The target was an ESAT-6-like protein from Gordonia araii, with this sequence: MAIVNDGAMTVDPTVLLAHAKEVRSRADQGREELASHRRNIEDAAASWGPSSRRAMSERVAEWASDTRTIVANLENYADMICDAGHRYAAQEEQNTGRMNSASSSVGRDRLNLA

The starting design was a minibinder of 73 residues: MKNPYKLLLKPAFYFAKFIITSPILINNGENKEKYVKKTIKKVKDELKEMEKKMDSKDKKEMKKVIKEFEKLI

Co-folded model of the target and the binder:
């Protein structure tokens, strides 16, 4: 999440890192929930006709494959967010140092605290 | 009294919800509403294609599951 201030964009890196963790948690949950539903379906399969069993097995296998793709995309997205969070943290340290240097030459610290 | 094909209702709903709420939509950039509608249609069409392949005796109950899925969306 980005916070706009003084006409410049400032980003809170801890918010980005927390978001990445939430994204990974969602990927884990999706994987676990589908696996649980798949087990329930397979346990009930004996009561189904043979063509119905095959159709359902194929459908669930395709959903499992799609879930793997989505999970991989979520994990890549989380990696990108983590990388961005680290870059913004480094930028924030550099910007703070520059502001402190400029402020010491003018004496405006009370009015420019952000 | 149980419809064993109702066991597909929860996974279909959670699978659609998982796609829709995943941050993949953040990368679309253009139209979240269109992507959501496309995803819902995709899952519904997959259920209908599955129903076509089922034994005739099971199709009637699967159609009920598809109808209930549409109500959840």
């Amino acid at each position: 999440m980005a916070i706009v201030n003084d006409g410049a964009m400032t980003v809170d890196p801890t918010v980005l890192l927390a978001h990445a963790k939430e994204v990974r948690s969602r990927a884990d949950q999706g994987r676990e929930e589908l696996a649980s539903h798949r087990r329930n379906i397979e346990d009930a399969a004996a009561s189904w006709g043979p063509s119905s069993r095959r159709a359902m097995s194929e459908r669930v296998a395709e959903w499992a494959s799609d879930t793997r793709t989505i999970v991989a995309n979520l994990e890549n997205y989380a990696d990108m967010i983590c990388d961005a969070g680290h870059r913004y943290a480094a930028q924030e340290e550099q910007n703070t140092g520059r502001m402190n240097s400029a402020s010491s030459s003018v004496g405006r610290d009370r009015l420019n605290l952000a | 009294m149980k419809n064993p094909y109702k066991l597909l209702l929860k996974p279909a709903f959670y699978f659609a919800k998982f796609i829709i709420t995943s941050p993949i939509l953040i990368n679309n950039g253009e139209n979240k509403e269109k992507y959501v509608k496309k995803t819902i249609k995709k899952v519904k069409d997959e259920l209908k294609e599955m129903e076509k392949k089922m034994d005739s005796k099971d199709k009637k109950e699967m159609k009920k599951v598809i109808k209930e899925f549409e109500k959840l969306i």

The site lay mostly along the target's helices. It offered a largely nonpolar stretch that included Leu34, Ile41, Val60, Trp63, Ile70 and Leu74, bordered by charged residues such as Arg26, Glu33, Glu58, Arg59 and Asp66, with a loop carrying Trp48 and Gly49 at one end. The binder laid its first helix along this stretch, brought its second helix against the target's Arg59 and Trp63, and hydrogen bonded to the target's Gly49, Ser51 and Ser52 through its own Asp55 and Asp58. Every structure and outcome described here came from a computational model, so each is a plausible prediction that has not been verified by measurement.

We began with alanine in place of Ile24, in the binder's first helix, and isoleucine in place of Lys42, in its second. For the binder in complex with the target, this pair was predicted to be affinity-neutral. Ile24 had rested against the target's Asn73, and Lys42 had formed a salt bridge with the target's Asp66. Neither replacement kept a steady contact, which suggested that these two interactions contributed little. The starting design remained the best design so far.

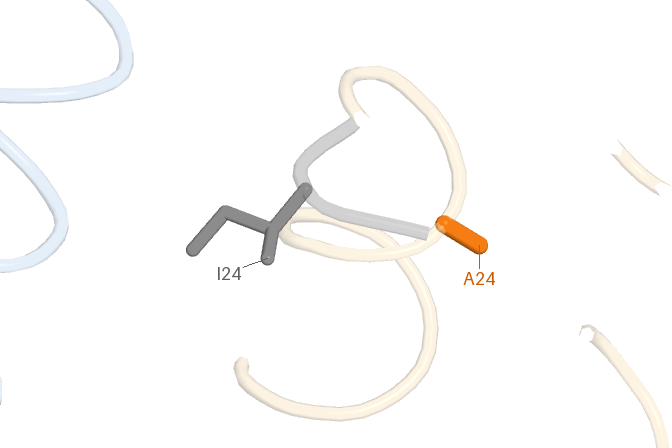
Alanine in place of Ile24, with the old binder laid onto the new pose and no target residue near enough to draw; close-ups show the old side chain in gray, the new one in orange and target residues in blue. Only one of the repeated predictions is pictured each time, with dashes for its possible hydrogen bonds; only those that persist from model to model count as bonds in the text.

The next step put arginine in place of Tyr5, near the start of the first helix. Edited this way, the binder was expected to bind about as strongly as before. The tyrosine ring had leaned on the target's Trp48, whereas arginine found no lasting partner. The binder's Asp58 picked up a contact with that tryptophan, perhaps making up some of the difference. The edit was not kept.

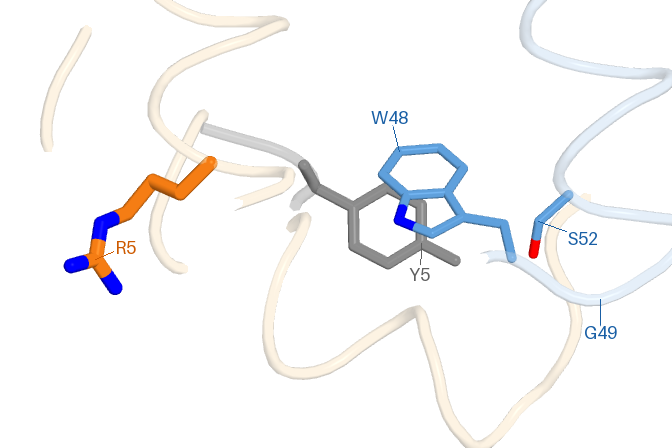
Arginine in place of Tyr5, with the target's Trp48, Gly49 and Ser52.

Then came phenylalanine in place of Pro11, further along the same helix. This made the predicted binding stronger. Proline had touched only the target's His37, but the phenylalanine ring reached the target's Leu34, His37, Arg38, Ile41, Val60 and Trp63. The likely explanation was that a large side chain filled a mostly nonpolar hollow that proline had left open. Removing a proline may also have helped the helix, since proline cannot donate a backbone hydrogen bond. The Phe11 variant became the best design so far.

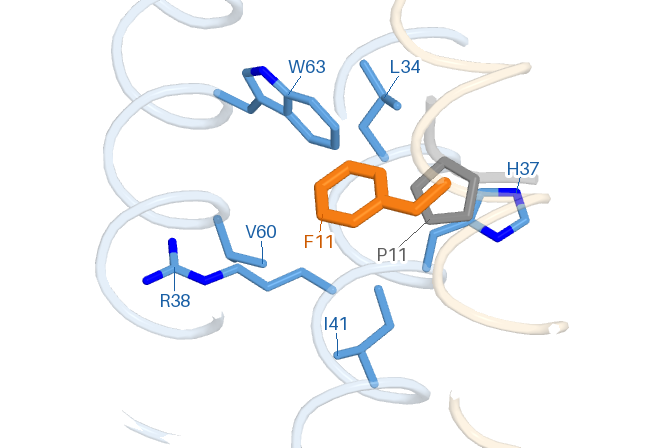
Phenylalanine in place of Pro11, with the target's Leu34, His37, Arg38, Ile41, Val60 and Trp63.

The following step put glutamate in place of Lys53, at the end of the second helix. Set against the best design so far, it roughly matched it in predicted binding. Lysine had made a salt bridge with the target's Glu58, and the edit replaced that attraction with neighbouring negative charges. One might have expected a penalty, but charges at the rim of an interface are often screened by water, which may have been the case here. Lys53 stayed.

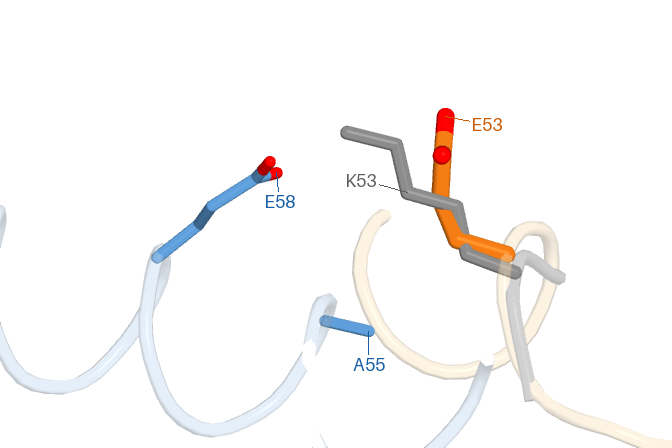
Glutamate in place of Lys53, with the target's Ala55 and Glu58.

Next we had lysine in place of Phe11 together with tyrosine in place of Phe15, both in the first helix. With these edits, the modelled binder appeared to bind about as tightly. Lysine gave up part of the ring's nonpolar contact, but its long chain still lay against the target's Ile41 and Trp63, and its charged tip paired with the target's Glu33. Tyrosine kept the contacts of Phe15 with the target's Trp63 and Asp66, lost the one with Leu34, and added a hydrogen bond to that aspartate. The new polar interactions may have offset the lost packing, although the two edits could not be judged separately. Both phenylalanines stayed.

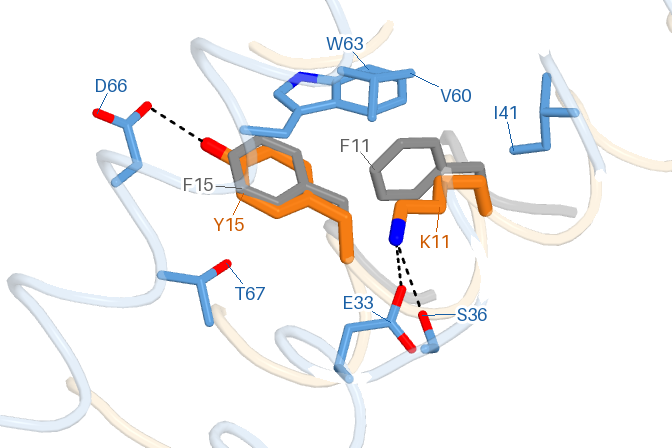
Lysine in place of Phe11 and tyrosine in place of Phe15, with target residues including Glu33, Ile41, Trp63 and Asp66.

Another step put alanine in place of Ser22, toward the far end of the first helix. The variant's predicted affinity for the target increased. Serine had only grazed the target's Ile70 and Leu74, while alanine settled against Leu74. Nearby, the binder's Pro23 gained a contact with the target's Ile70, and the binder's Leu25 with the target's Val23. A methyl group probably suited this nonpolar patch better than a hydroxyl, and alanine also favors a helix. This became the best design so far, carrying Phe11 and Ala22.

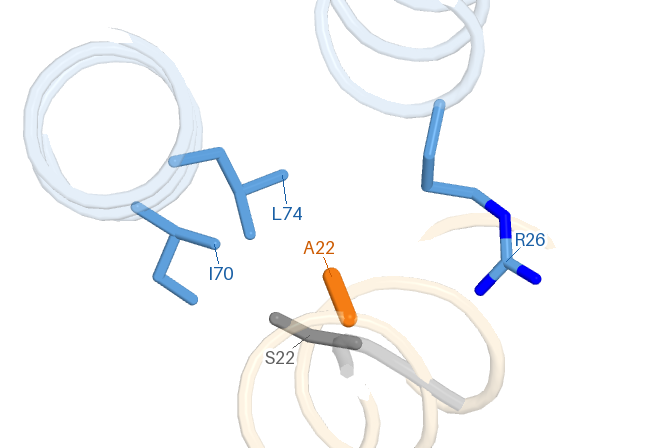
Alanine in place of Ser22, with the target's Arg26, Ile70 and Leu74.

We then came to arginine in place of Phe15, in the middle of the first helix. In the modelled complex, this was a strongly affinity-reducing change. Phenylalanine had lain against the target's Trp63 and Asp66. Arginine still touched the tryptophan and formed a salt bridge with the aspartate, but the binder's Phe11 lost the target's Ile41, and the binder's Ile19 and Pro23 both lost the target's Ile70. It seemed that a flexible, charged side chain could not seat the helix as a ring did, and the salt bridge did not repay the loss. Phe15 was retained.

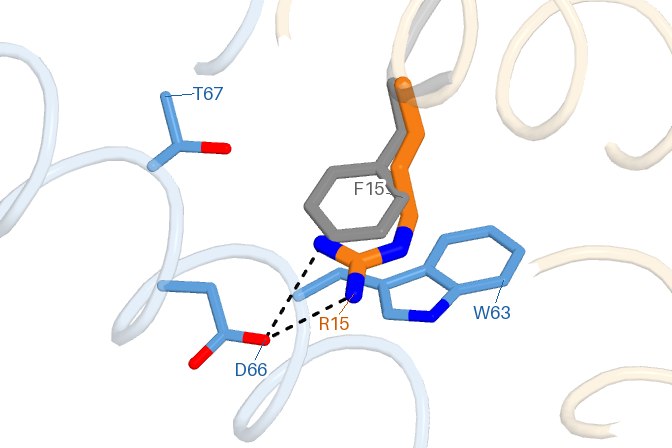
Arginine in place of Phe15, with the target's Trp63, Asp66 and Thr67.

The next step combined phenylalanine in place of Tyr14 with arginine in place of its neighbour Phe15. So edited, the binder was predicted to bind less strongly. Tyr14 had hydrogen bonded to the backbone of the target's Gly30. Phenylalanine lacked that bond but packed against the glycine, kept the target's Glu33, Leu34 and His37, and reached the target's Thr67. Arg15 again paired with the target's Asp66, and the same contacts along the helix disappeared. The drop was smaller than with arginine alone, hinting that Phe14 softened it. Neither edit was kept from this step.

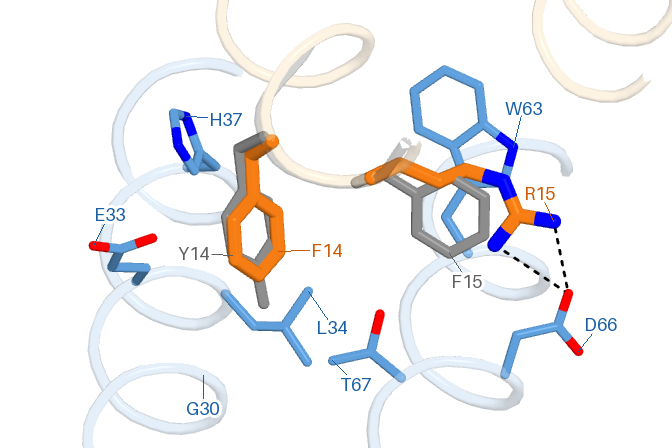
Phenylalanine in place of Tyr14 and arginine in place of Phe15, with target residues including Gly30, Leu34, His37, Trp63 and Asp66.

After that came isoleucine in place of Ala22. This made the computed binding weaker. The larger side chain touched the target's Ile70 as well as Leu74, but the binder's Pro23 lost its own contact with that isoleucine, and the binder's Tyr14 lost its hydrogen bond to the target's Gly30. Taken with the serine result, this suggested a tight space that suited a small nonpolar group, where a branched one shifted the helix. Ala22 stayed.

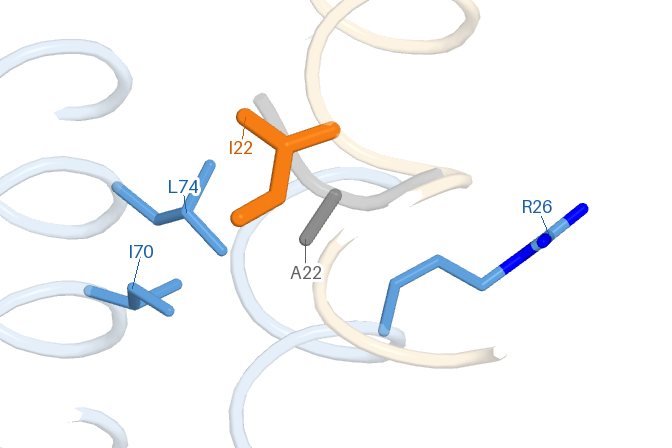
Isoleucine in place of Ala22, with the target's Arg26, Ile70 and Leu74.

The following step put alanine in place of Pro4, at the start of the first helix. In predicted binding, it stood about level with the best design so far. Alanine rested on the target's Trp48 as proline had, and the other contacts held, so the proline ring apparently offered nothing special there. The edit was not carried forward.

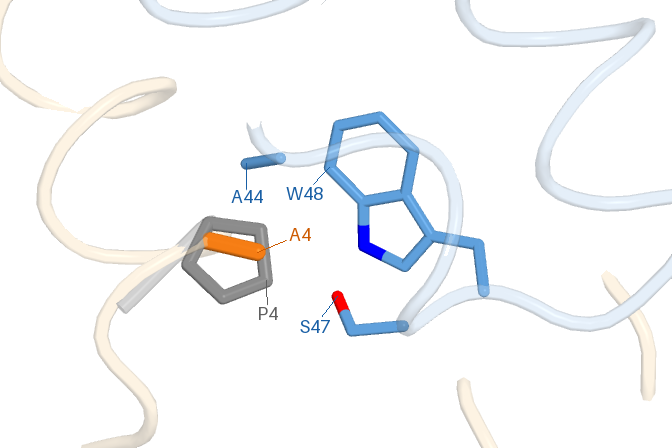
Alanine in place of Pro4, with the target's Ala44, Ser47 and Trp48.

Then we had alanine in place of Leu8 and phenylalanine in place of Tyr14, both in the first helix. With this pair, the binder appeared in the model to bind more tightly. Leu8 had contacted the target's Met56, whereas alanine only brushed the target's Met56 and Trp48. Phe14 traded the hydrogen bond to the target's Gly30 for packing against it, and kept the target's Glu33, Leu34 and His37. Elsewhere, the binder's Pro4, Lys53 and Met62 gained contacts with the target's Ser47, Ala55 and Trp48, respectively. Trimming both side chains may have let the surfaces settle together, but neither edit was tested alone, so the credit belonged to the pair. Both joined Phe11 and Ala22 in the best design so far.

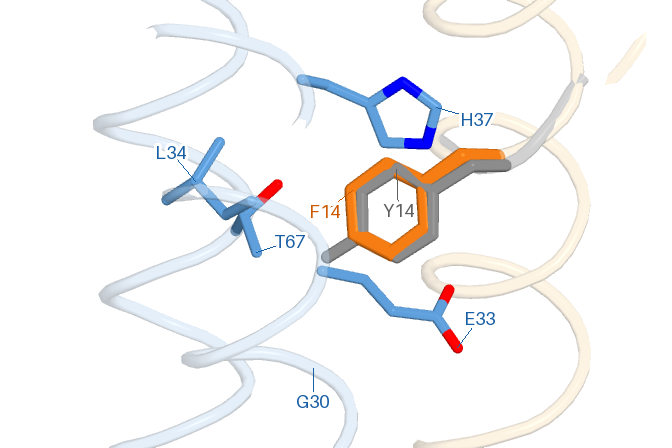
Phenylalanine in place of Tyr14, with the target's Gly30, Glu33, Leu34, His37 and Thr67.

On this new background, the next step put arginine in place of Phe15. The variant's predicted affinity decreased sharply. Arginine touched the target's Trp63 and bridged to the target's Asp66, while the binder's Lys42 lost its bridge to that same aspartate. The binder's Pro23 and Ile26 also came away from the target's Ile70 and Val23. The new salt bridge thus seemed merely to replace an old one, at the expense of packing. Phe15 stayed.

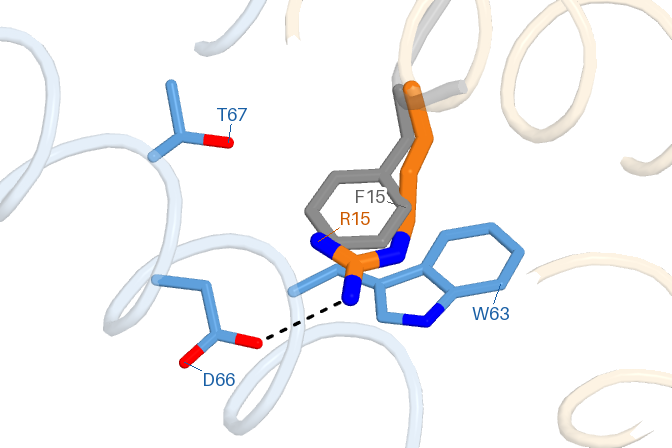
Arginine in place of Phe15, with the target's Trp63, Asp66 and Thr67.

Next came glycine in place of Lys10, in the first helix, along with arginine in place of Phe15. For the complex, this combination was computed to be strongly affinity-reducing. Position 10 made only glancing contact with the target's His37, either as lysine or as glycine. Arg15 formed its bridge with the target's Asp66, and the far end of the helix again loosened, with the binder's Ile26 losing the target's Val23 and Leu74. Glycine can destabilize a helix, but arginine alone had already produced a large drop, so the glycine's share was unclear. Both edits were discarded.

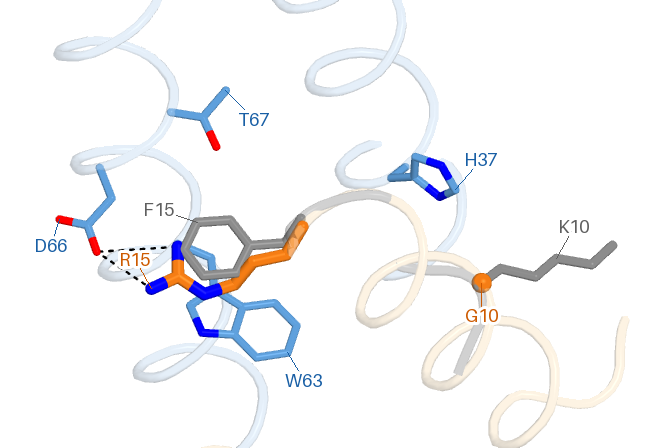
Glycine in place of Lys10 and arginine in place of Phe15, with the target's His37, Trp63, Asp66 and Thr67.

Another step put methionine in place of Ile26, at the end of the first helix. With that edit, the binder was expected to bind about as strongly. Isoleucine had nestled against the target's Val23, Leu74 and Tyr77, and methionine kept the leucine and tyrosine while exchanging the valine for the target's Asn73. This patch seemed to accept nonpolar side chains of similar size and different shape. Ile26 remained.

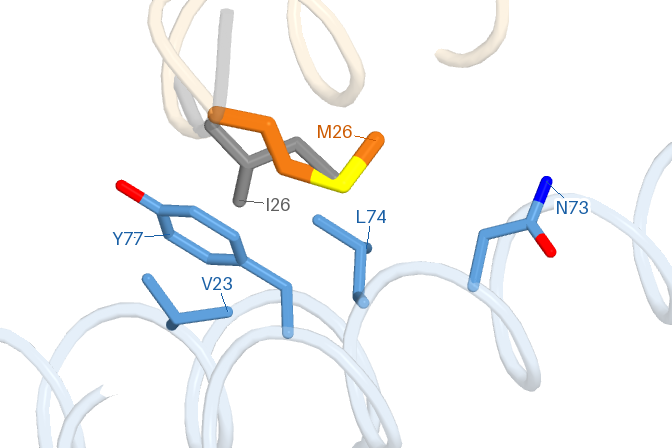
Methionine in place of Ile26, with the target's Val23, Asn73, Leu74 and Tyr77.

We then had glutamine in place of Thr21, also in the first helix. This made no real difference to the predicted binding. Threonine had hydrogen bonded to the target's Arg26, which glutamine scarcely touched. That bond was probably worth little, perhaps because water could satisfy the arginine equally well. Thr21 was kept.

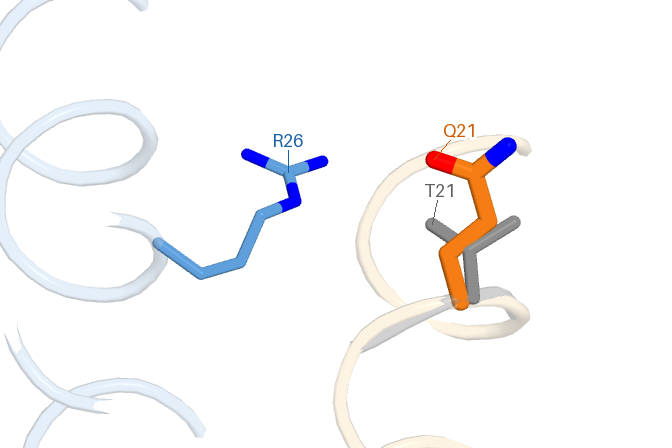
Glutamine in place of Thr21, with the target's Arg26.

The next step paired serine in place of Pro4 with arginine in place of Phe15. In predicted binding, it fell far short of the best design so far. Proline had rested against the target's Ser47 and Trp48, and serine hydrogen bonded to both. Arg15 again bridged to the target's Asp66, while the binder's Lys42 lost that partner and the binder's Val43 lost the target's Trp63. Given its effect alone, arginine was the likely cause, and the serine's new bonds did not rescue the design. Neither edit was kept.

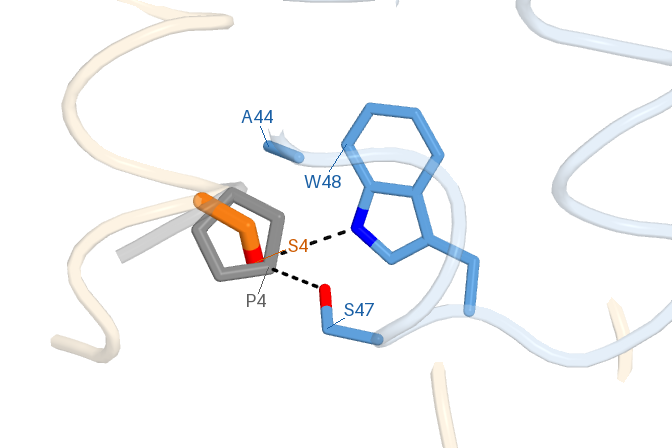
Serine in place of Pro4, with the target's Ala44, Ser47 and Trp48.

The best design overall therefore carried Ala8, Phe11, Phe14 and Ala22. It was predicted to bind far better than the starting design, and its interface was modelled with confidence.

Its sequence was: MKNPYKLALKFAFFFAKFIITAPILINNGENKEKYVKKTIKKVKDELKEMEKKMDSKDKKEMKKVIKEFEKLI

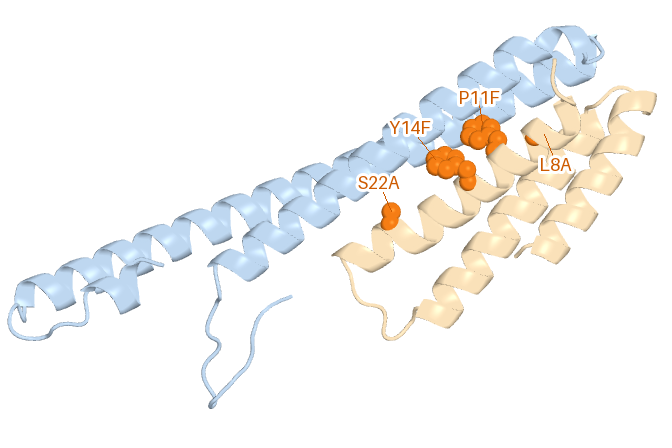
The whole final complex, with the target in pale blue, the binder in pale orange and the side chains that differ from the start as orange spheres.

What the predictions favored against this target was a first helix presenting a closely fitted nonpolar face. Binder position 11 did best with a side chain long enough to reach the target's Ile41 and Trp63: phenylalanine improved on proline, and lysine held level when paired with Tyr15. Position 15 called for an aromatic ring beside the target's Trp63. Position 22 called for a small nonpolar residue against the target's Leu74, with alanine preferred to both serine and isoleucine. Phenylalanine at 14, over the target's Gly30, Leu34 and His37, was favored together with alanine at 8, and position 26 accepted isoleucine or methionine.

The binder's Phe18, Glu46, Met50, Asp55 and Asp58 also carried much of the interface, but they were never edited, so their preferences remained untested. The edits at binder positions 5, 21, 24, 42 and 53 gave up contacts at little predicted cost, as if those contacts were peripheral, and position 4 accepted alanine. The changes to avoid, according to the predictions, were added bulk at position 22 and, above all, arginine at position 15, where a salt bridge to the target's Asp66 never made up for the loss of the ring.